# Side-chain swaps in a nanobody against a YlxR family protein

Target, a YlxR family protein from Actinomycetaceae: MVRTCVGCSRRALRADLIRVVVSKDGVCTVDPTSAQPGRGAWIHPDPTCIETARKRRAFQRALSCEDDIDAHMWDQLGQVASSRAHSALVE

Starting nanobody, numbered sequentially along the chain: EVQLVESGGGLVQPGRSLTLSCAASGSISDRYIYGWYRQAPGKQRELVAAIHRDTTYYADSVKGRFTISRDNAKNSIYLQMNSLRPEDTALYYCARFDLRRPYKRYWGQGTQVTVSS

Predicted starting complex, target first:
């Protein structure tokens, strides 16, 4: 299954991407298992994609999140990306 | 496509130092994690050290003795190996991992390090 990364706008396998969801209250949160209900957007676990999405407000545009996404969400996104990189390194 | 070429291996006495180099044919980028692995005869290949941006990882057996670094201008990754021991004897491989394709890996041909007692 294929999704578009909101950071680089390239298509990728869903398994290679991290999902972010929005609540009814407009709060965007990381969905590491891709199991949470609701509208989602997808991003590569690559710092360049994450930095671009933050600068260009990609999740606000894709999910109608509140204008100010909490710094906690960005930290969590970075932590999930780092965890996937570590798993790939150790097999 | 991308080539990784290791150099700097050799025969050294215990307690001495070596620096391994890995020249990448492509540019060094934050998209990729670069690592050093080693494989001794009859053993499985094991991760020795890895570097991504400002973050480094080391196997417990080499912490405090080995240092991984990168030089983006030279498209090169280095492994400084101090206080070498006979158990460090192995074929050392440079590797590149693509954060956007976690199962796609690029390996060098390896450089032999032999620490003789």

None of these binders was made or assayed, so every structure and outcome is a computed prediction.

Step 1. With R100->M in place in the binder's CDR3, predicted binding was far weaker than for the starting design, the initial template. The arginine had rested against target H44 and D46 and formed a salt bridge with D46. Methionine has no charge to offer that acid, and the variant could not be placed reliably on the target.

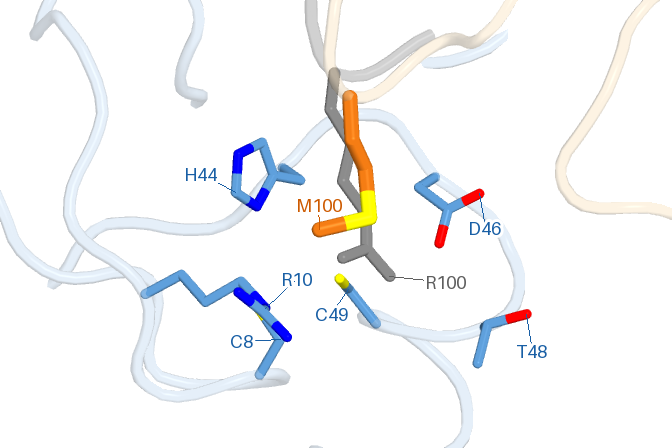
R100->M near target H44 and D46, with the old side chain gray, the new one orange and target residues blue. These views use one predicted model apiece and draw its polar contacts as dashes; the description keeps to bonds found in a majority of the models.

Step 2. The A50->S mutant, altered in CDR2, looked like a large setback in the prediction. The alanine had touched target L89, whereas serine gave no dependable model of the complex. A hydroxyl was probably unwelcome beside that nonpolar leucine.

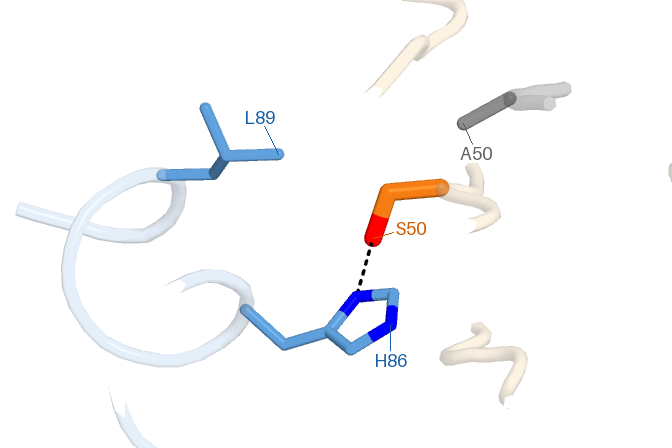
A50->S beside target H86 and L89.

Step 3. Carrying L99->K in CDR3, the binder was severely impaired in predicted binding. Leucine had lain against target D46. Although lysine could in principle pair with an aspartate, no trustworthy binding arrangement emerged, and the starting design remained the template.

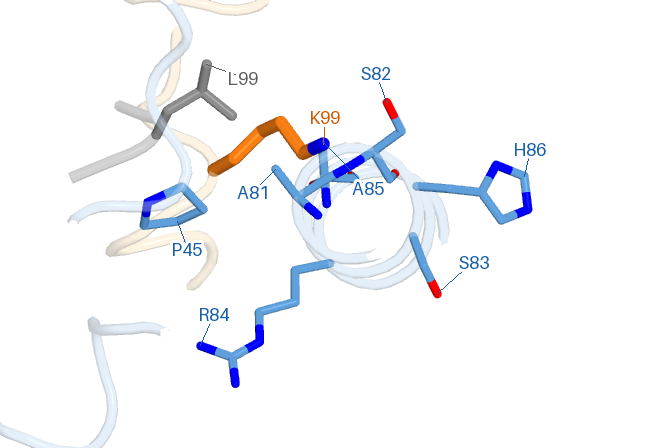
L99->K laid onto the earlier design's pose, near target P45, R84 and A85.

Step 4. The modelled interaction made by the R105->K variant gained strength over the template. This CDR3 residue kept its hydrogen bond to the backbone of target A88 but traded its contact and salt bridge with target E91 for contact with L89. Binder framework residue L47 also reached L89, while binder R101 lost its salt bridge to target D16. Closer packing around L89 may have outweighed the lost charge pairs. The variant became the template.

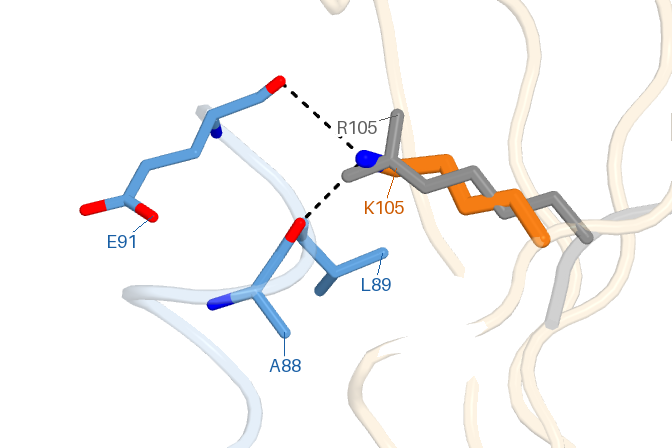
R105->K with target A88, L89 and E91.

Step 5. As a result of R53->Y in CDR2, predicted affinity decreased. Arginine had formed a salt bridge with target E51, while tyrosine found no lasting partner. Either the lost charge or the bulky ring could have been responsible, and this swap alone could not distinguish them.

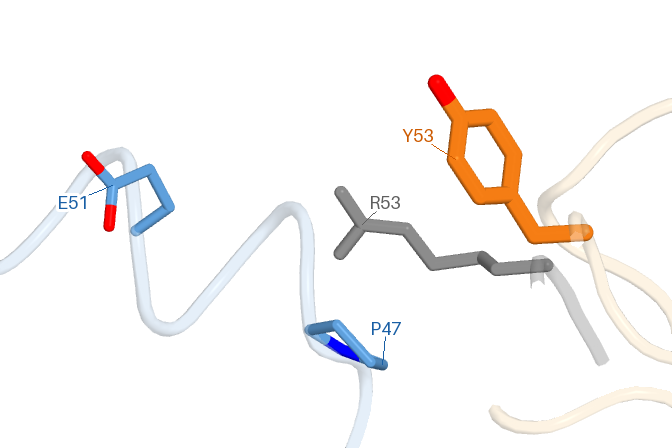
R53->Y near target P47 and E51.

Step 6. R100->I was expected to weaken the complex greatly. In the template, arginine touched target C8, H44, D46 and C49 and paired with the charge of D46. The short, branched, neutral isoleucine left the binder without a reliable placement, as methionine had.

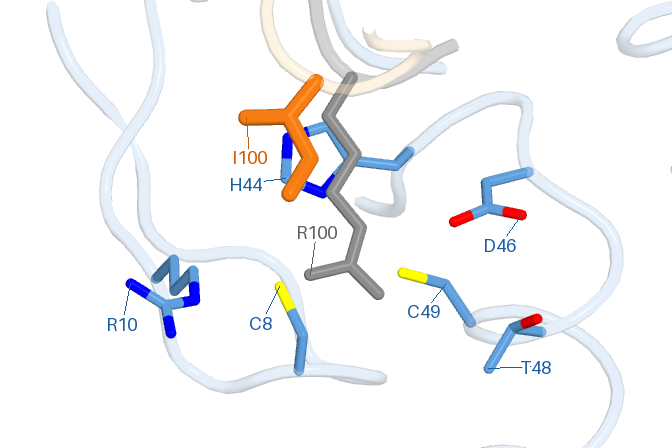
R100->I among target C8, H44, D46 and C49.

Step 7. With F97->L in place in CDR3, computed binding was stronger than for the template. Both side chains met target A88 and L89, and binder K105 lost its packing against L89, so the contacts did not explain the gain. The smaller leucine may simply have fitted this helical surface more easily. It was carried forward.

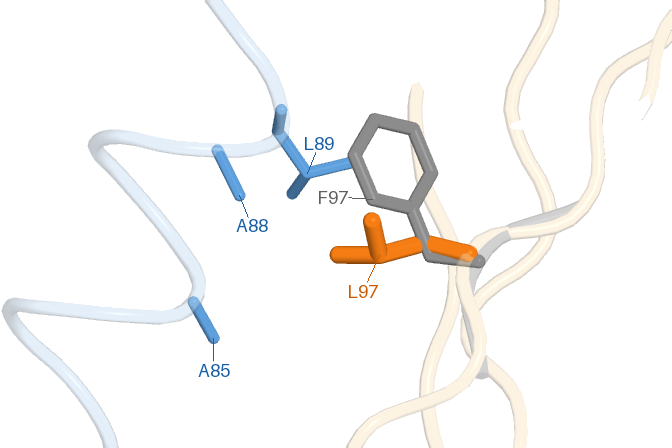
F97->L beside target A85, A88 and L89.

Step 8. The R100->K mutant looked like a loss in predicted binding. Lysine still lay against target H44 and D46 but gave up the C8 contact and the D46 salt bridge, and a new contact between binder L97 and target A85 did not compensate. Positive charge alone seemed insufficient, perhaps because pairing with D46 needed arginine's longer reach and broad guanidinium group.

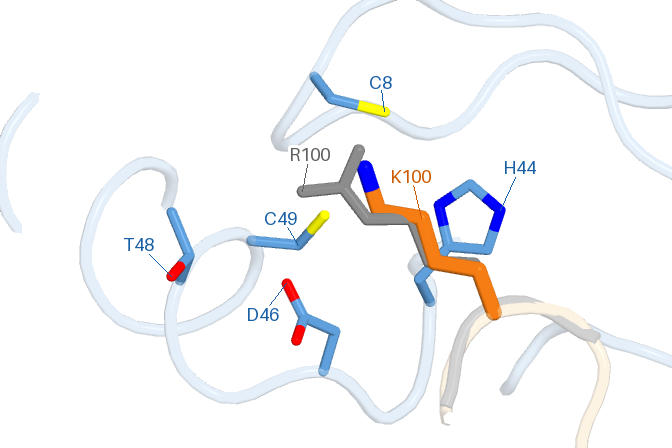
R100->K with target C8, H44 and D46.

Step 9. Carrying Y103->F in CDR3, the binder was essentially unchanged in predicted binding. Either ring only grazed target A15 and D16, which suggested that the hydroxyl contributed little. The template kept tyrosine.

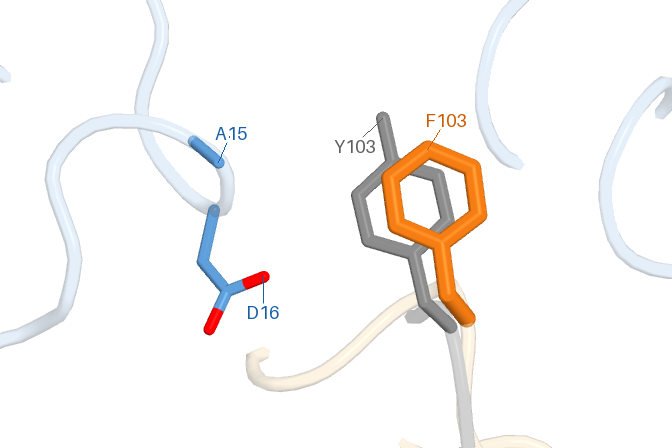
Y103->F near target A15 and D16.

Step 10. The modelled interaction made by the L99->H variant lost much of the template's strength. Leucine had contacted target D46 and A85, whereas histidine touched D46 and P47 and hydrogen-bonded to the backbone of P45. Binder P102 also lost contact with target D16. The new hydrogen bond apparently could not repay the loss of a nonpolar side chain.

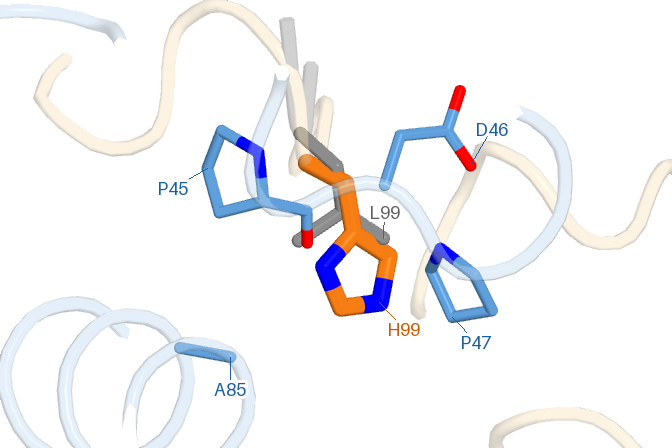
L99->H among target P45, D46, P47 and A85.

Step 11. As a result of P102->L in CDR3, predicted affinity increased. Proline had merely leaned on target D16. Leucine hydrogen-bonded to D16 through its backbone and settled against target P45, R84 and A88. Replacing proline frees a backbone NH to donate such a bond, so both main chain and side chain may have helped. The swap joined K105 and L97 in the template.

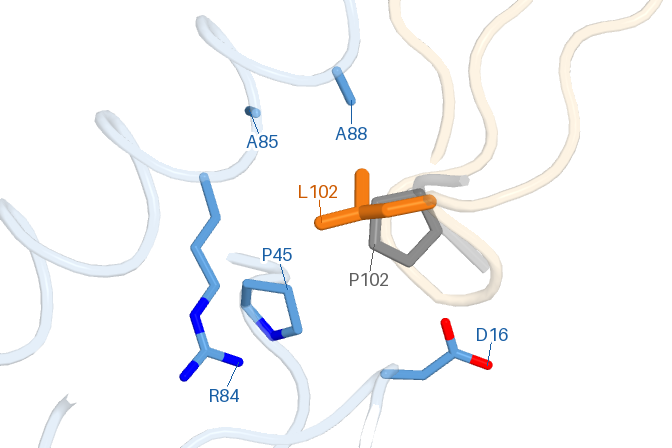
P102->L with target D16, P45, R84 and A88.

Step 12. The R53->V mutant looked like an even trade in the prediction and was not kept. Valine made no persistent contact, giving up arginine's packing against target P47 and its salt bridge to E51, while binder L102 gained contact with target A85. The salt bridge therefore seemed dispensable in this template.

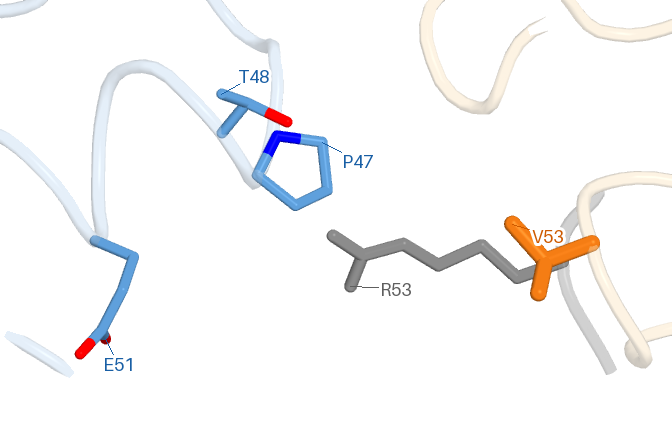
R53->V near target P47, T48 and E51.

Step 13. Carrying R53->G, the binder was about level with the template in computed binding. Removing the side chain abolished the contacts with target P47 and E51, while binder L97 picked up target A85. Salt bridges open to water often add little net stability, which may have been the case here.

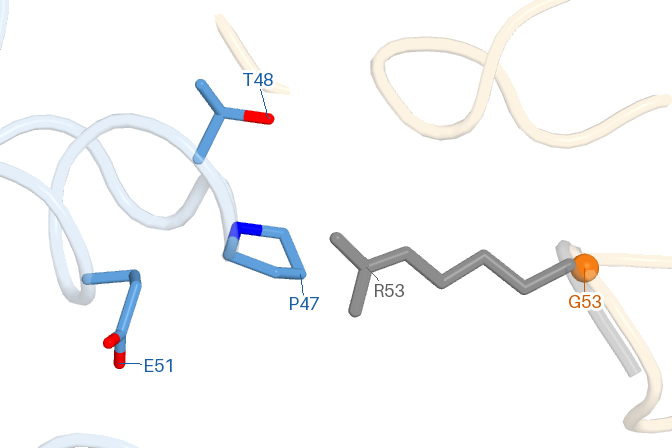
R53->G beside target P47, T48 and E51.

Step 14. The interaction made by the R100->L variant was predicted to lose strength against the template. Leucine preserved the packing against target H44 and D46 but not the salt bridge, and binder R53 also lost its pairing with target E51. As with lysine, occupying the site appeared not to replace arginine's bond to D46.

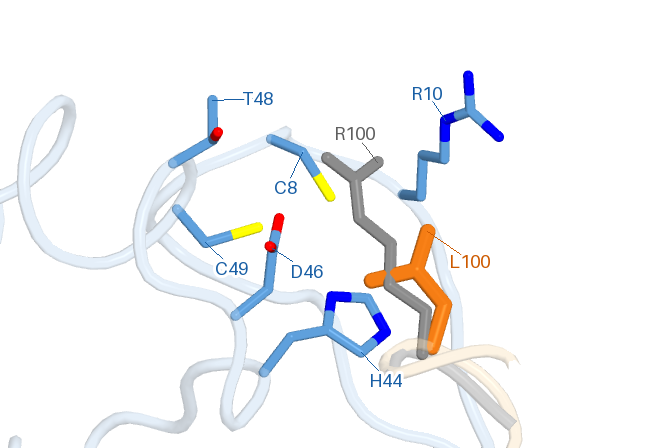
R100->L among target C8, H44, D46 and C49.

Step 15. After R53->S, predicted affinity held, although serine kept neither of arginine's contacts with target P47 and E51. With valine, glycine and serine all tolerated, the earlier cost of tyrosine more likely reflected its bulk, or the different template, than the missing charge. Arginine stayed in place.

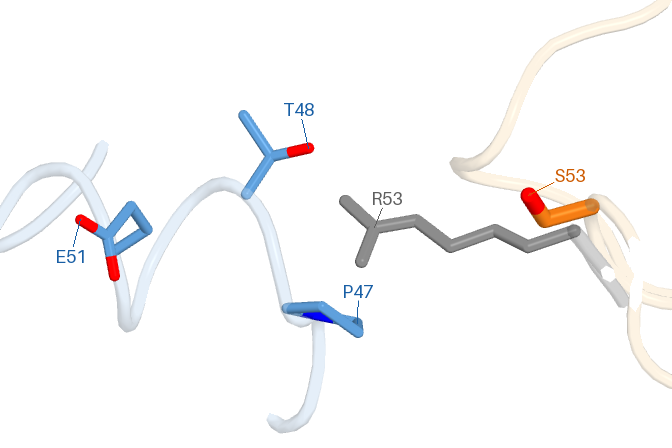
R53->S with target P47, T48 and E51.

Step 16. R101->H in CDR3 was expected to leave the complex about as stable as before. Arginine had only brushed target D16, whereas histidine hydrogen-bonded to it, and binder L102 reached target A85. The added contacts brought no clear benefit, possibly because the bond only replaced one to water. The swap was not adopted.

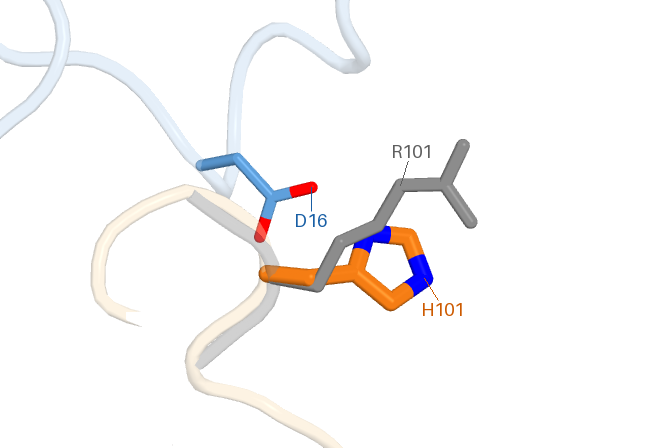
R101->H beside target D16.

Step 17. With L99->Q in place, predicted binding was far weaker than for the template. Glutamine touched target D46 as leucine had, though binder L102 lost contact with target P45. So small a change hardly explained so large a loss, but together with lysine and histidine it suggested that this position tolerated polar side chains poorly.

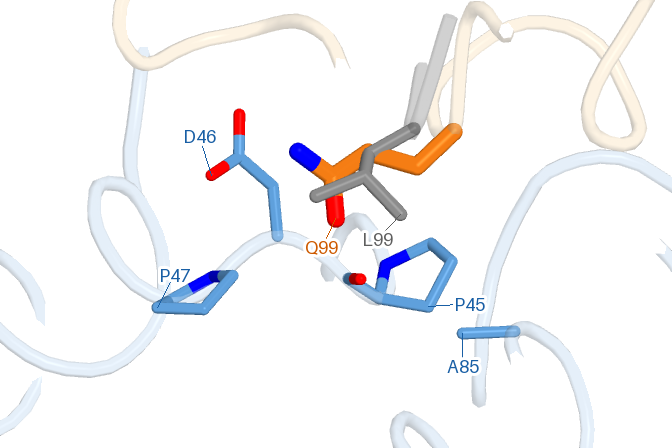
L99->Q near target P45, D46, P47 and A85.

Step 18. The L102->Q mutant looked like neither a gain nor a loss in the prediction. Glutamine gave up leucine's packing against target P45, R84 and A88, lying instead against A15 and D16, with a hydrogen bond to D16 in place of the backbone one. Binder Y103 moved into contact with target R84 and A85, which may have compensated. The template kept leucine.

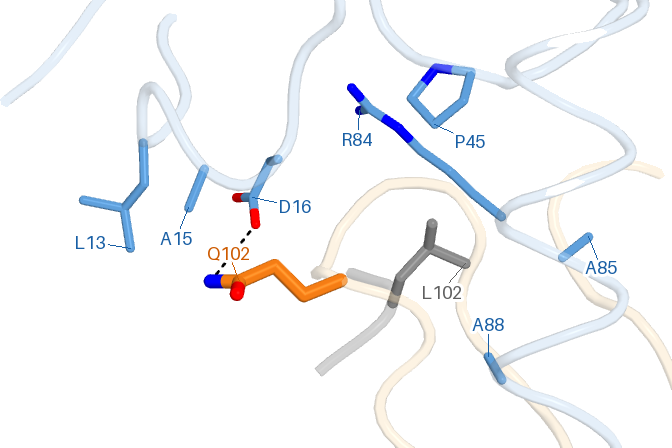
L102->Q among target A15, D16, P45, R84 and A88.

Step 19. Carrying L97->F, a return to the starting residue, the binder was impaired in predicted binding. Contacts with target A88 and L89 persisted and binder Y103 gained one with target A15, so the contacts again offered no explanation. The result nevertheless agreed with step 7, and leucine was retained.

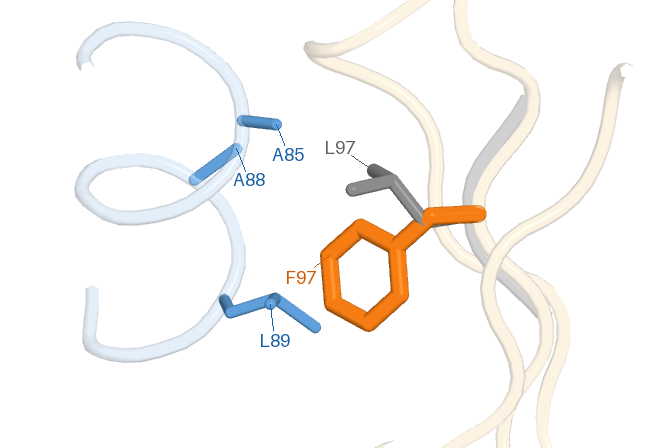
L97->F beside target A85, A88 and L89.

The best design combined R105->K, F97->L and P102->L. Its interface was modelled with confidence, and it was predicted to bind far better than the starting nanobody.

Final sequence: EVQLVESGGGLVQPGRSLTLSCAASGSISDRYIYGWYRQAPGKQRELVAAIHRDTTYYADSVKGRFTISRDNAKNSIYLQMNSLRPEDTALYYCARLDLRRLYKKYWGQGTQVTVSS

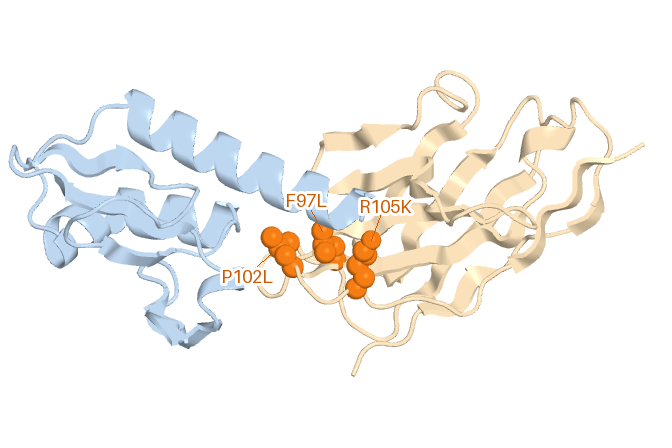
The whole final complex, with the target pale blue, the binder pale orange and the side chains that differ from the start as orange spheres.

The predictions favored a binder that surrounded target L89 with nonpolar side chains, namely I33, L47, A50 and L97. Leucine was preferred to phenylalanine at 97, and alanine strongly to serine at 50. Hydrogen bonds to the target backbone completed this patch, from binder Y37 to L89 and from K105, preferred to arginine, to A88 and L89.

At the target's H44 to D46 loop, they favored arginine at binder position 100 for its salt bridge and leucine at 99. At 102 they preferred leucine, or about equally glutamine, to proline, both being able to hydrogen-bond to target D16. Binder positions 53, 101 and 103 were more forgiving. The swaps to avoid, by these predictions, were replacing R100, even with lysine, placing polar side chains at 50 or 99, and placing aromatic rings at 53 or 97.